# Designing a minibinder for a DUF559 domain-containing protein

The target is a bacterial DUF559 domain-containing protein.

Target sequence: MGDLRARQLRRNMTEAEKRLWSRLRSNRLGAHFRRQHRVGPYIVDFACLERKLFVEVDGGQHNEPDGLAHDARRTGFLRRDGYTVLRFWNNDVLARTDDVVETIWHHLNPANR

Starting binder sequence: HMTLKERSVKALREQIRENAKEDGKSEEEAEKVFEAALKYLEEQGKIYSYNPDKFKNLTFETLKKLFVQ

Co-folded model of the target and the binder:
Amino acid sequence: MGDLRARQLRRNMTEAEKRLWSRLRSNRLGAHFRRQHRVGPYIVDFACLERKLFVEVDGGQHNEPDGLAHDARRTGFLRRDGYTVLRFWNNDVLARTDDVVETIWHHLNPANR
Amino acid sequence: HMTLKERSVKALREQIRENAKEDGKSEEEAEKVFEAALKYLEEQGKIYSYNPDKFKNLTFETLKKLFVQ
């Protein structure tokens, strides 16, 4: 019952997600990213399928009581096919955009994963 | 020039030390929780950018349970 009703749904992007998308879209880092990509019961903020990289923006307002246990389940599922998962605090995406983008770019290189 | 990762790790360590201090716990206990938290961040892909501010209102025992157990 809860598992079927727990499927994540797509939502409007936050300002931080919009900022990051503006740097990822149109192959701007040399690889194709998708937004709001479904993986099983989850929606990943940004996905590069060819490089097996998921990127998520964490917001301070989206807390759940058992966030660490949920995080472990979500991350385990997302990584099962050899994917790397990177997560960035929304404030860093807005305040340190270039540093966030550089970190993502670094992980697009297979030798760094 | 601190890297994004260095900033994140420093902020995490400082917050955990503050939680420990507020509850009368030793620096050794804080360091143990910090090491566990760091391992969690690496496992979850959060090591480069993490907001520890959500911990500021937690008791040290609650924080310890989040990461050590």

Every structure and every effect on binding described here is a computed prediction, not a measurement.

## The first helix and the central loop

The first mutant has phenylalanine in place of Leu4 and serine in place of Asn51, and is predicted to bind far worse than its parent sequence, the starting design. Leu4, on the binder's first helix, rests against target Phe88, Arg96, Asp99 and Val100, while Asn51, in the central loop after the second helix, lies against target Trp89. The mutant cannot be placed reliably on the target. Crowding by the ring or lost packing from the shorter serine could be responsible.

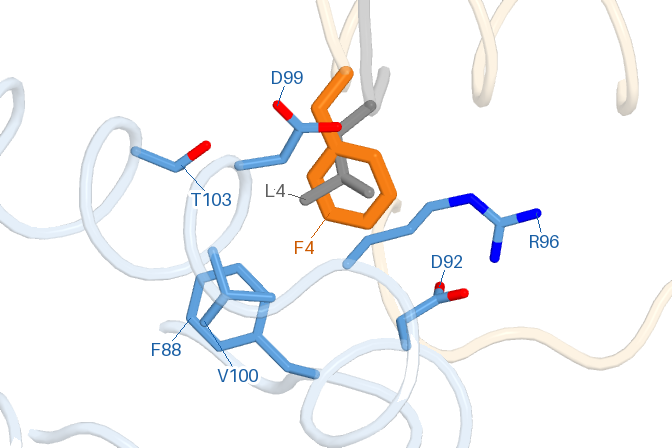
Phenylalanine in place of Leu4, with the old side chain gray, the new one orange and target residues, including Phe88, Asp99 and Val100, blue. Throughout, dashed lines are the polar contacts of just the one model drawn; the text counts only contacts that most of the models share.

A binder with tryptophan in place of Ser49 is a far weaker predicted hit than the parent sequence. This loop serine fits against target Phe88 and Asp92, hydrogen bonding to Asp92 and the backbone of Trp89. With tryptophan, no convincing complex forms, probably because the site suits a small hydroxyl-bearing side chain.

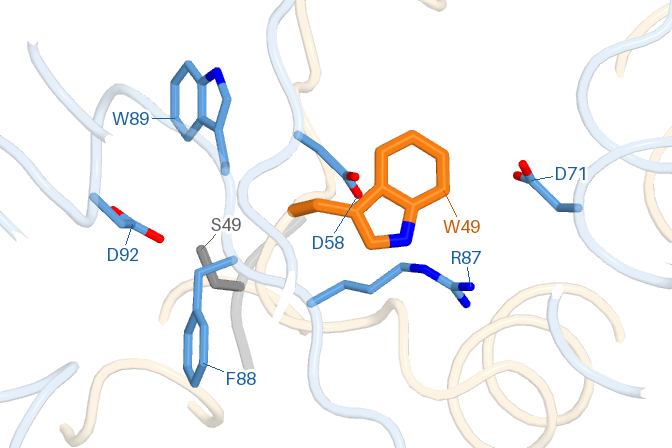
Tryptophan in place of Ser49, laid onto the parent's pose beside target Phe88, Trp89 and Asp92.

According to the prediction, the mutant with serine in place of His1 binds better than the parent sequence. Neither terminal residue makes lasting contact with the target. Elsewhere, binder Lys46 gains a salt bridge to target Asp58, so the benefit may be indirect. Ser1 is carried forward.

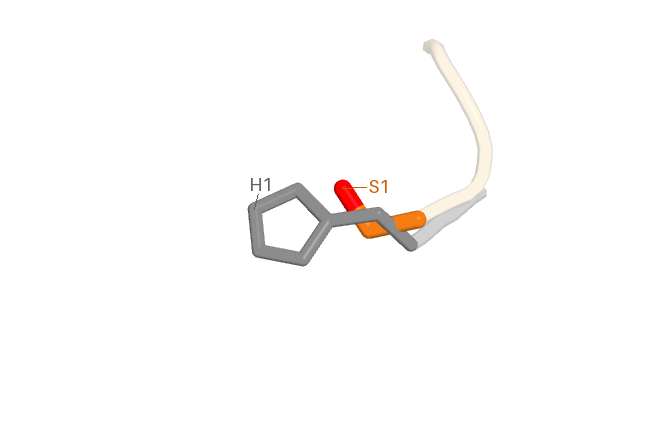
Serine in place of His1, with no target residue near enough to show.

Isoleucine in place of Arg17, compared with the new parent sequence, produces about equivalent predicted binding. This first-helix position stays off the interface whether charged or hydrophobic, and the change is not kept.

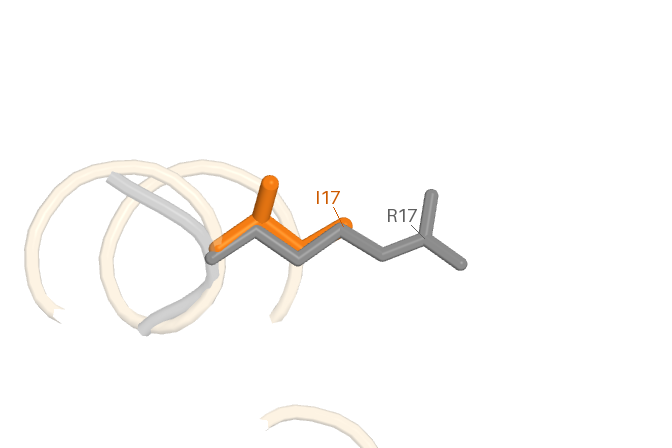
Isoleucine in place of Arg17, with no target residue in range.

In the model, alanine in place of Lys46 appears to compromise binding severely. The loop lysine forms salt bridges with target Asp58 and Asp71 and lies along Arg87, whereas alanine only grazes Arg87. Charge and length disappear together, so the cost may reflect lost packing and need not come from the salt bridges.

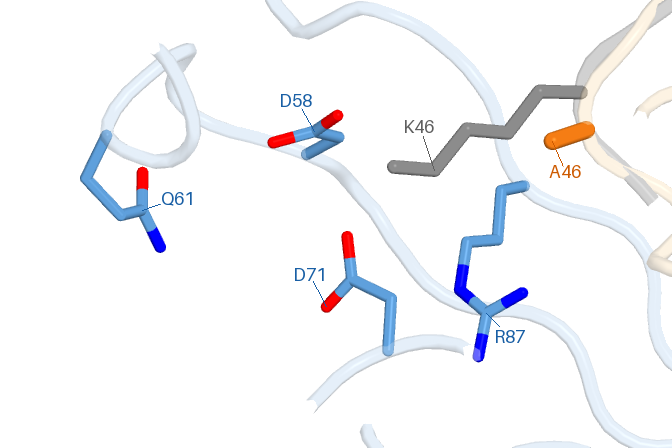
Alanine in place of Lys46, near target Asp58, Asp71 and Arg87.

## The flanking helices and the Leu58 loop

Lysine in place of Glu35, together with valine in place of Leu66, reads as a predicted gain for binding. Position 35, on the second helix, has no stable target contact either way. On the fourth helix, Leu66 touches target Pro65 and Leu68, and the smaller valine keeps only the hydrophobic contact with Leu68. The contacts do not explain the gain, and neither change can be credited alone. Both enter the parent sequence.

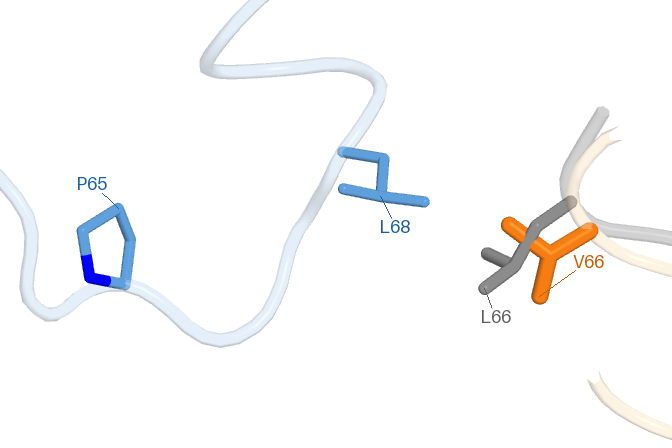
Valine in place of Leu66, beside target Pro65 and Leu68.

If the binder is given phenylalanine in place of Leu58, it is expected to bind far worse. Leu58, in the loop before the fourth helix, does not engage the target, but the ring reaches target Asn63, Glu64, Pro65 and Leu68. Binder Phe55 also meets target Leu68, while binder Gln44 parts from target Asp71. Added contacts evidently need not improve an interface.

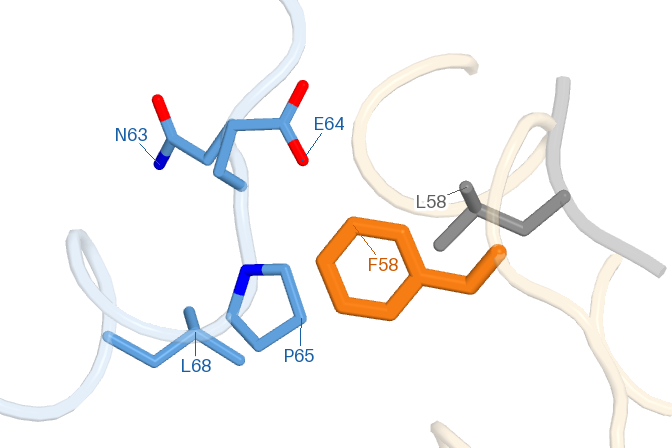
Phenylalanine in place of Leu58, near target Asn63, Glu64, Pro65 and Leu68.

A binder with isoleucine in place of Arg17 and phenylalanine in place of Leu58 is a weaker predicted hit than the parent sequence. Position 17 remains away from the target, and the ring now rests only on target Asn63. That contact offers no clear reason for the decline.

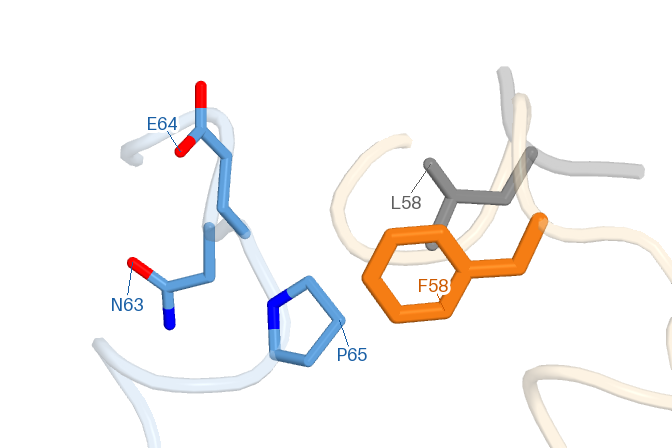
Phenylalanine in place of Leu58, beside target Asn63, Glu64 and Pro65.

According to the prediction, the mutant with valine in place of Ala37 binds much as the parent sequence does. Neither side chain at this second-helix position engages the target. A backbone hydrogen bond from binder Glu42 to target Arg79 disappears at little apparent cost. Ala37 stays.

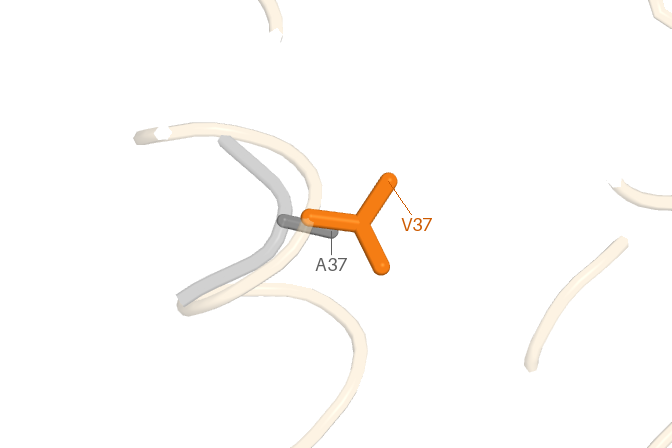
Valine in place of Ala37, with no target residue close enough to draw.

## In and around the central loop

Tyrosine in place of Gly45, compared with the parent sequence, produces far looser modelled binding. Gly45 makes a backbone-to-backbone hydrogen bond with Arg87 on a target strand, and the mutant has no dependable bound arrangement. Glycine probably permits a close approach, or a backbone turn, that a bulky residue cannot match.

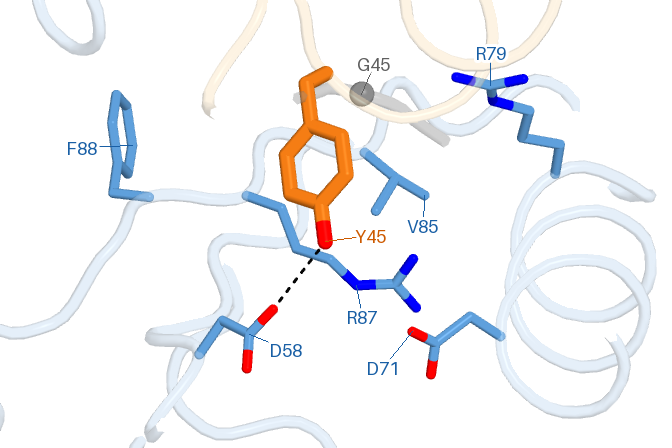
Tyrosine in place of Gly45, near target Val85, Arg87 and Phe88.

In the calculation, alanine in place of Leu38 appears to be neutral. This second-helix residue makes no persistent target contact before or after shortening, and the parent sequence keeps its leucine.

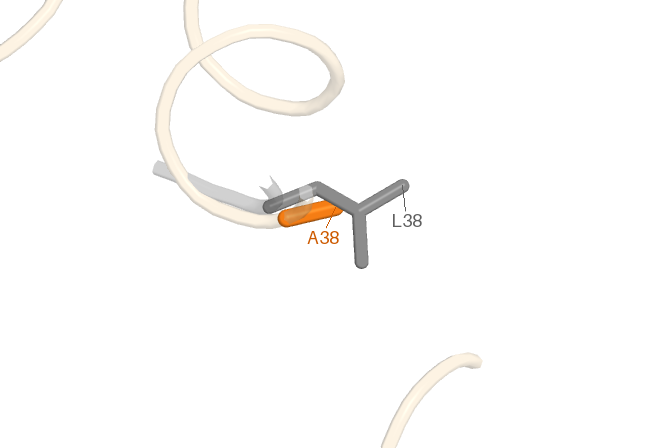
Alanine in place of Leu38, with no target residue nearby to show.

Proline in place of Arg7, with glutamate in place of Tyr50, amounts to a large predicted loss for binding. Binder Arg7 sits near the like charge of target Arg96, and binder Tyr50 just brushes target Trp89 and Asp92. Although that repulsion is removed, the mutant finds no reliable position on the target. Proline may disrupt the first helix, or the loop glutamate may repel Asp92; the effects cannot be separated.

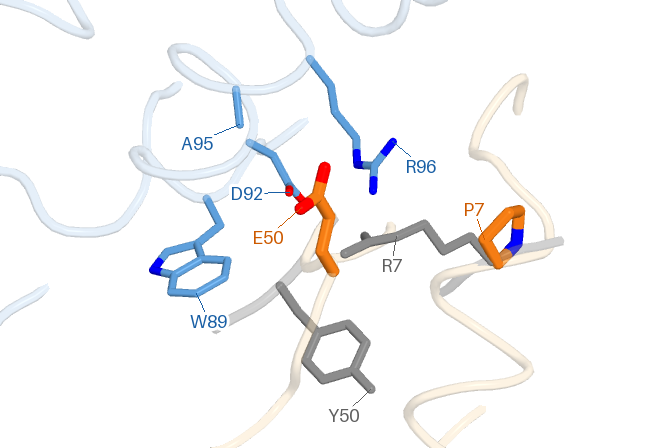
Proline in place of Arg7 and glutamate in place of Tyr50, laid onto the parent's pose near target Trp89, Asp92 and Arg96.

Given tyrosine in place of Ser49, the binder is expected to bind far worse. Serine's hydrogen bonds to target Trp89 and Asp92 give way to an uncertain complex. Tyrosine has a hydroxyl too, but carries it beyond a large ring. Taken with the tryptophan mutant, this suggests that space is limiting.

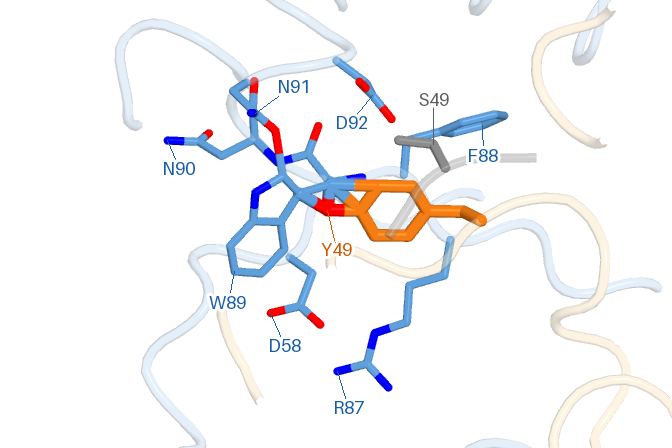
Tyrosine in place of Ser49, beside target Phe88, Trp89 and Asp92.

## The surface around target Leu68

A binder with lysine in place of Tyr40 is a far weaker predicted hit than the parent sequence. Tyr40, on the second helix, covers target Leu68, whereas lysine holds no target contact. The Glu42 and Gln44 hydrogen bonds from the binder to target Arg79 and Thr75 are lost, as is the salt bridge from binder Lys46 to target Asp58. New packing against target Asp71 and Pro65 apparently does not compensate.

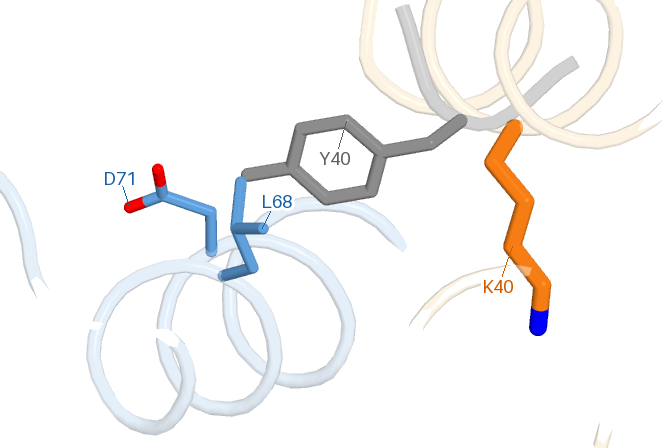
Lysine in place of Tyr40, near target Leu68 and Asp71.

According to the prediction, the mutant with aspartate in place of Tyr40 binds far worse than the parent sequence. Position 40 again leaves target Leu68. Binder Glu42, Gln44 and Pro52 lose contacts, although Leu4 and Ser49 gain some. Since either charge is costly, the likely cause is the missing aromatic surface against the target leucine.

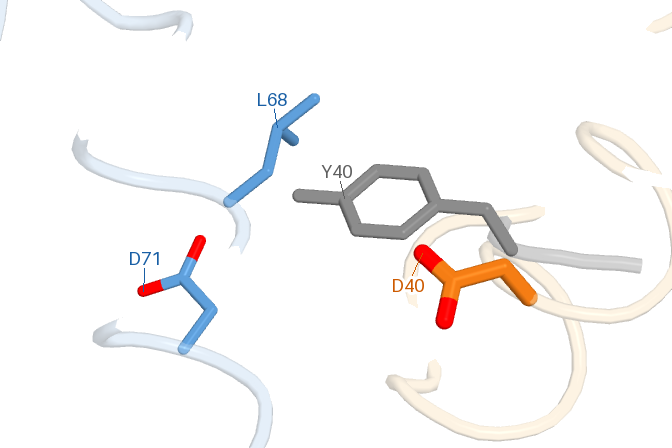
Aspartate in place of Tyr40, near target Leu68 and Asp71.

Phenylalanine in place of Leu58 with serine in place of Thr59 produces far looser computed binding than the parent sequence. The ring reaches target Asn63, Glu64 and Pro65, while its loop neighbour stays off the interface. Binder Lys54 meets target Asn63, and binder Gln44 loses its packing with target Asp71. The outcome resembles that of Phe58 alone.

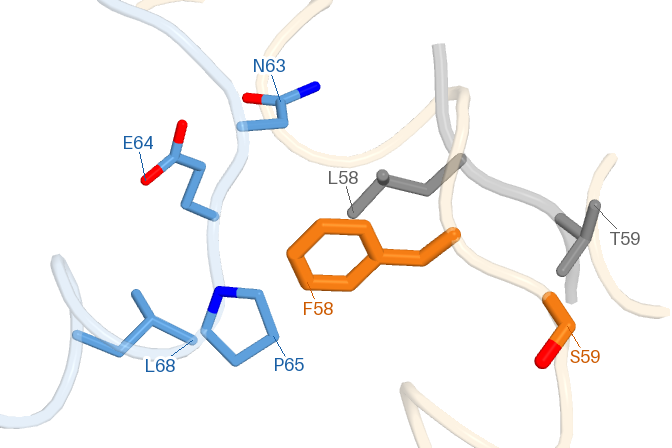
Phenylalanine in place of Leu58 and serine in place of Thr59, near target Asn63, Glu64 and Pro65.

In the model, asparagine in place of Asp53 with phenylalanine in place of Leu58 appears to compromise binding. Position 53, on the third helix, goes from no stable contact to skimming target His62, and the ring meets target Asn63, Glu64, Pro65 and Leu68. Other packing grows around this stretch, while binder Glu42 and Gln44 lose contacts with target Arg79 and Asp71. These shifts do not establish a cause.

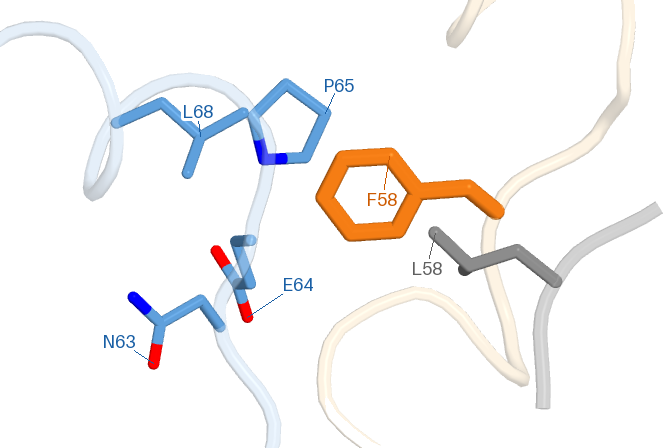
Phenylalanine in place of Leu58, with target Asn63, Glu64, Pro65 and Leu68.

Glutamate in place of Lys46, together with phenylalanine in place of Leu58, is a non-event for predicted binding. Glu46 trades the salt bridge with target Asp58 for a like-charge approach, but still lies along target Arg87, which alanine scarcely reaches. Length may therefore matter more than charge here. Phe58 meets the same target stretch, binder Tyr40 gains a hydrogen bond to the backbone of target Leu68, and binder Phe55 packs there as Val66 withdraws. The Glu42 and Gln44 contacts are again lost, so their loss cannot by itself explain the other Phe58 outcomes. Why this pair is tolerated remains unclear, and neither change is kept.

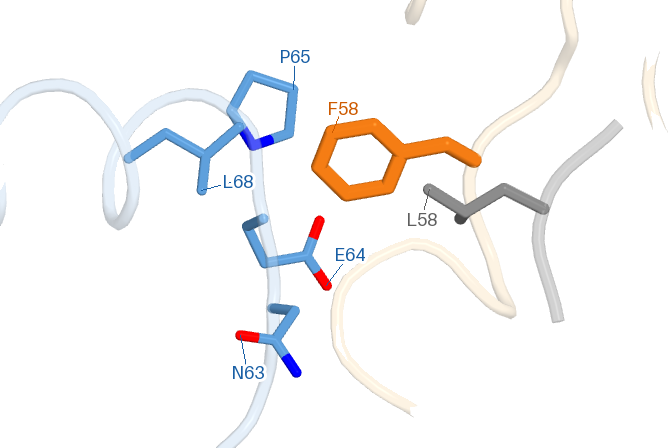
Phenylalanine in place of Leu58, alongside target Asn63, Glu64, Pro65 and Leu68.

## The whole interface

The best design has serine in place of His1, lysine in place of Glu35 and valine in place of Leu66. Its interface is modelled with confidence, and it is predicted to bind far better than the starting design.

Final binder sequence: SMTLKERSVKALREQIRENAKEDGKSEEEAEKVFKAALKYLEEQGKIYSYNPDKFKNLTFETLKKVFVQ

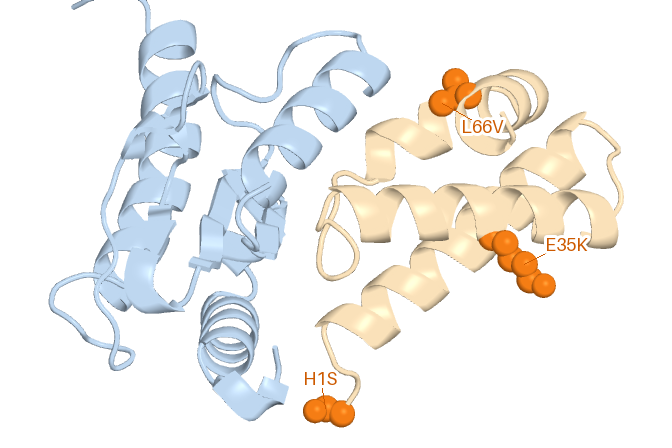
The final complex, with the target pale blue, the binder pale orange and the changed side chains Ser1, Lys35 and Val66 as orange spheres.

The predictions favor a central loop that fits closely against the target strand around Arg87. The binder is best served by glycine at 45 for backbone pairing, a side chain at 46 long enough to lie along Arg87, and a small hydrogen-bonding serine at 49 facing target Trp89 and Asp92. Target Leu68 favors a hydrophobic cover, supplied by binder Tyr40, Val66 and Phe67.

Other modelled contacts are worth preserving, though none is tested alone: binder Leu4 against target Asp99 and Val100, binder Gln44 bonded to target Thr75, binder Tyr48 against target Leu86, Thr103 and His107, and binder Asn51 and Pro52 on target Trp89.

In the binder, the predictions disfavor aromatic rings at 45 or 49, alanine at 46, a charge at 40 and, in most combinations, phenylalanine at 58. They also disfavor Phe4 paired with Ser51, and Pro7 paired with Glu50. The changes they favor lie at the edge of the interface or away from it, leaving the central loop intact.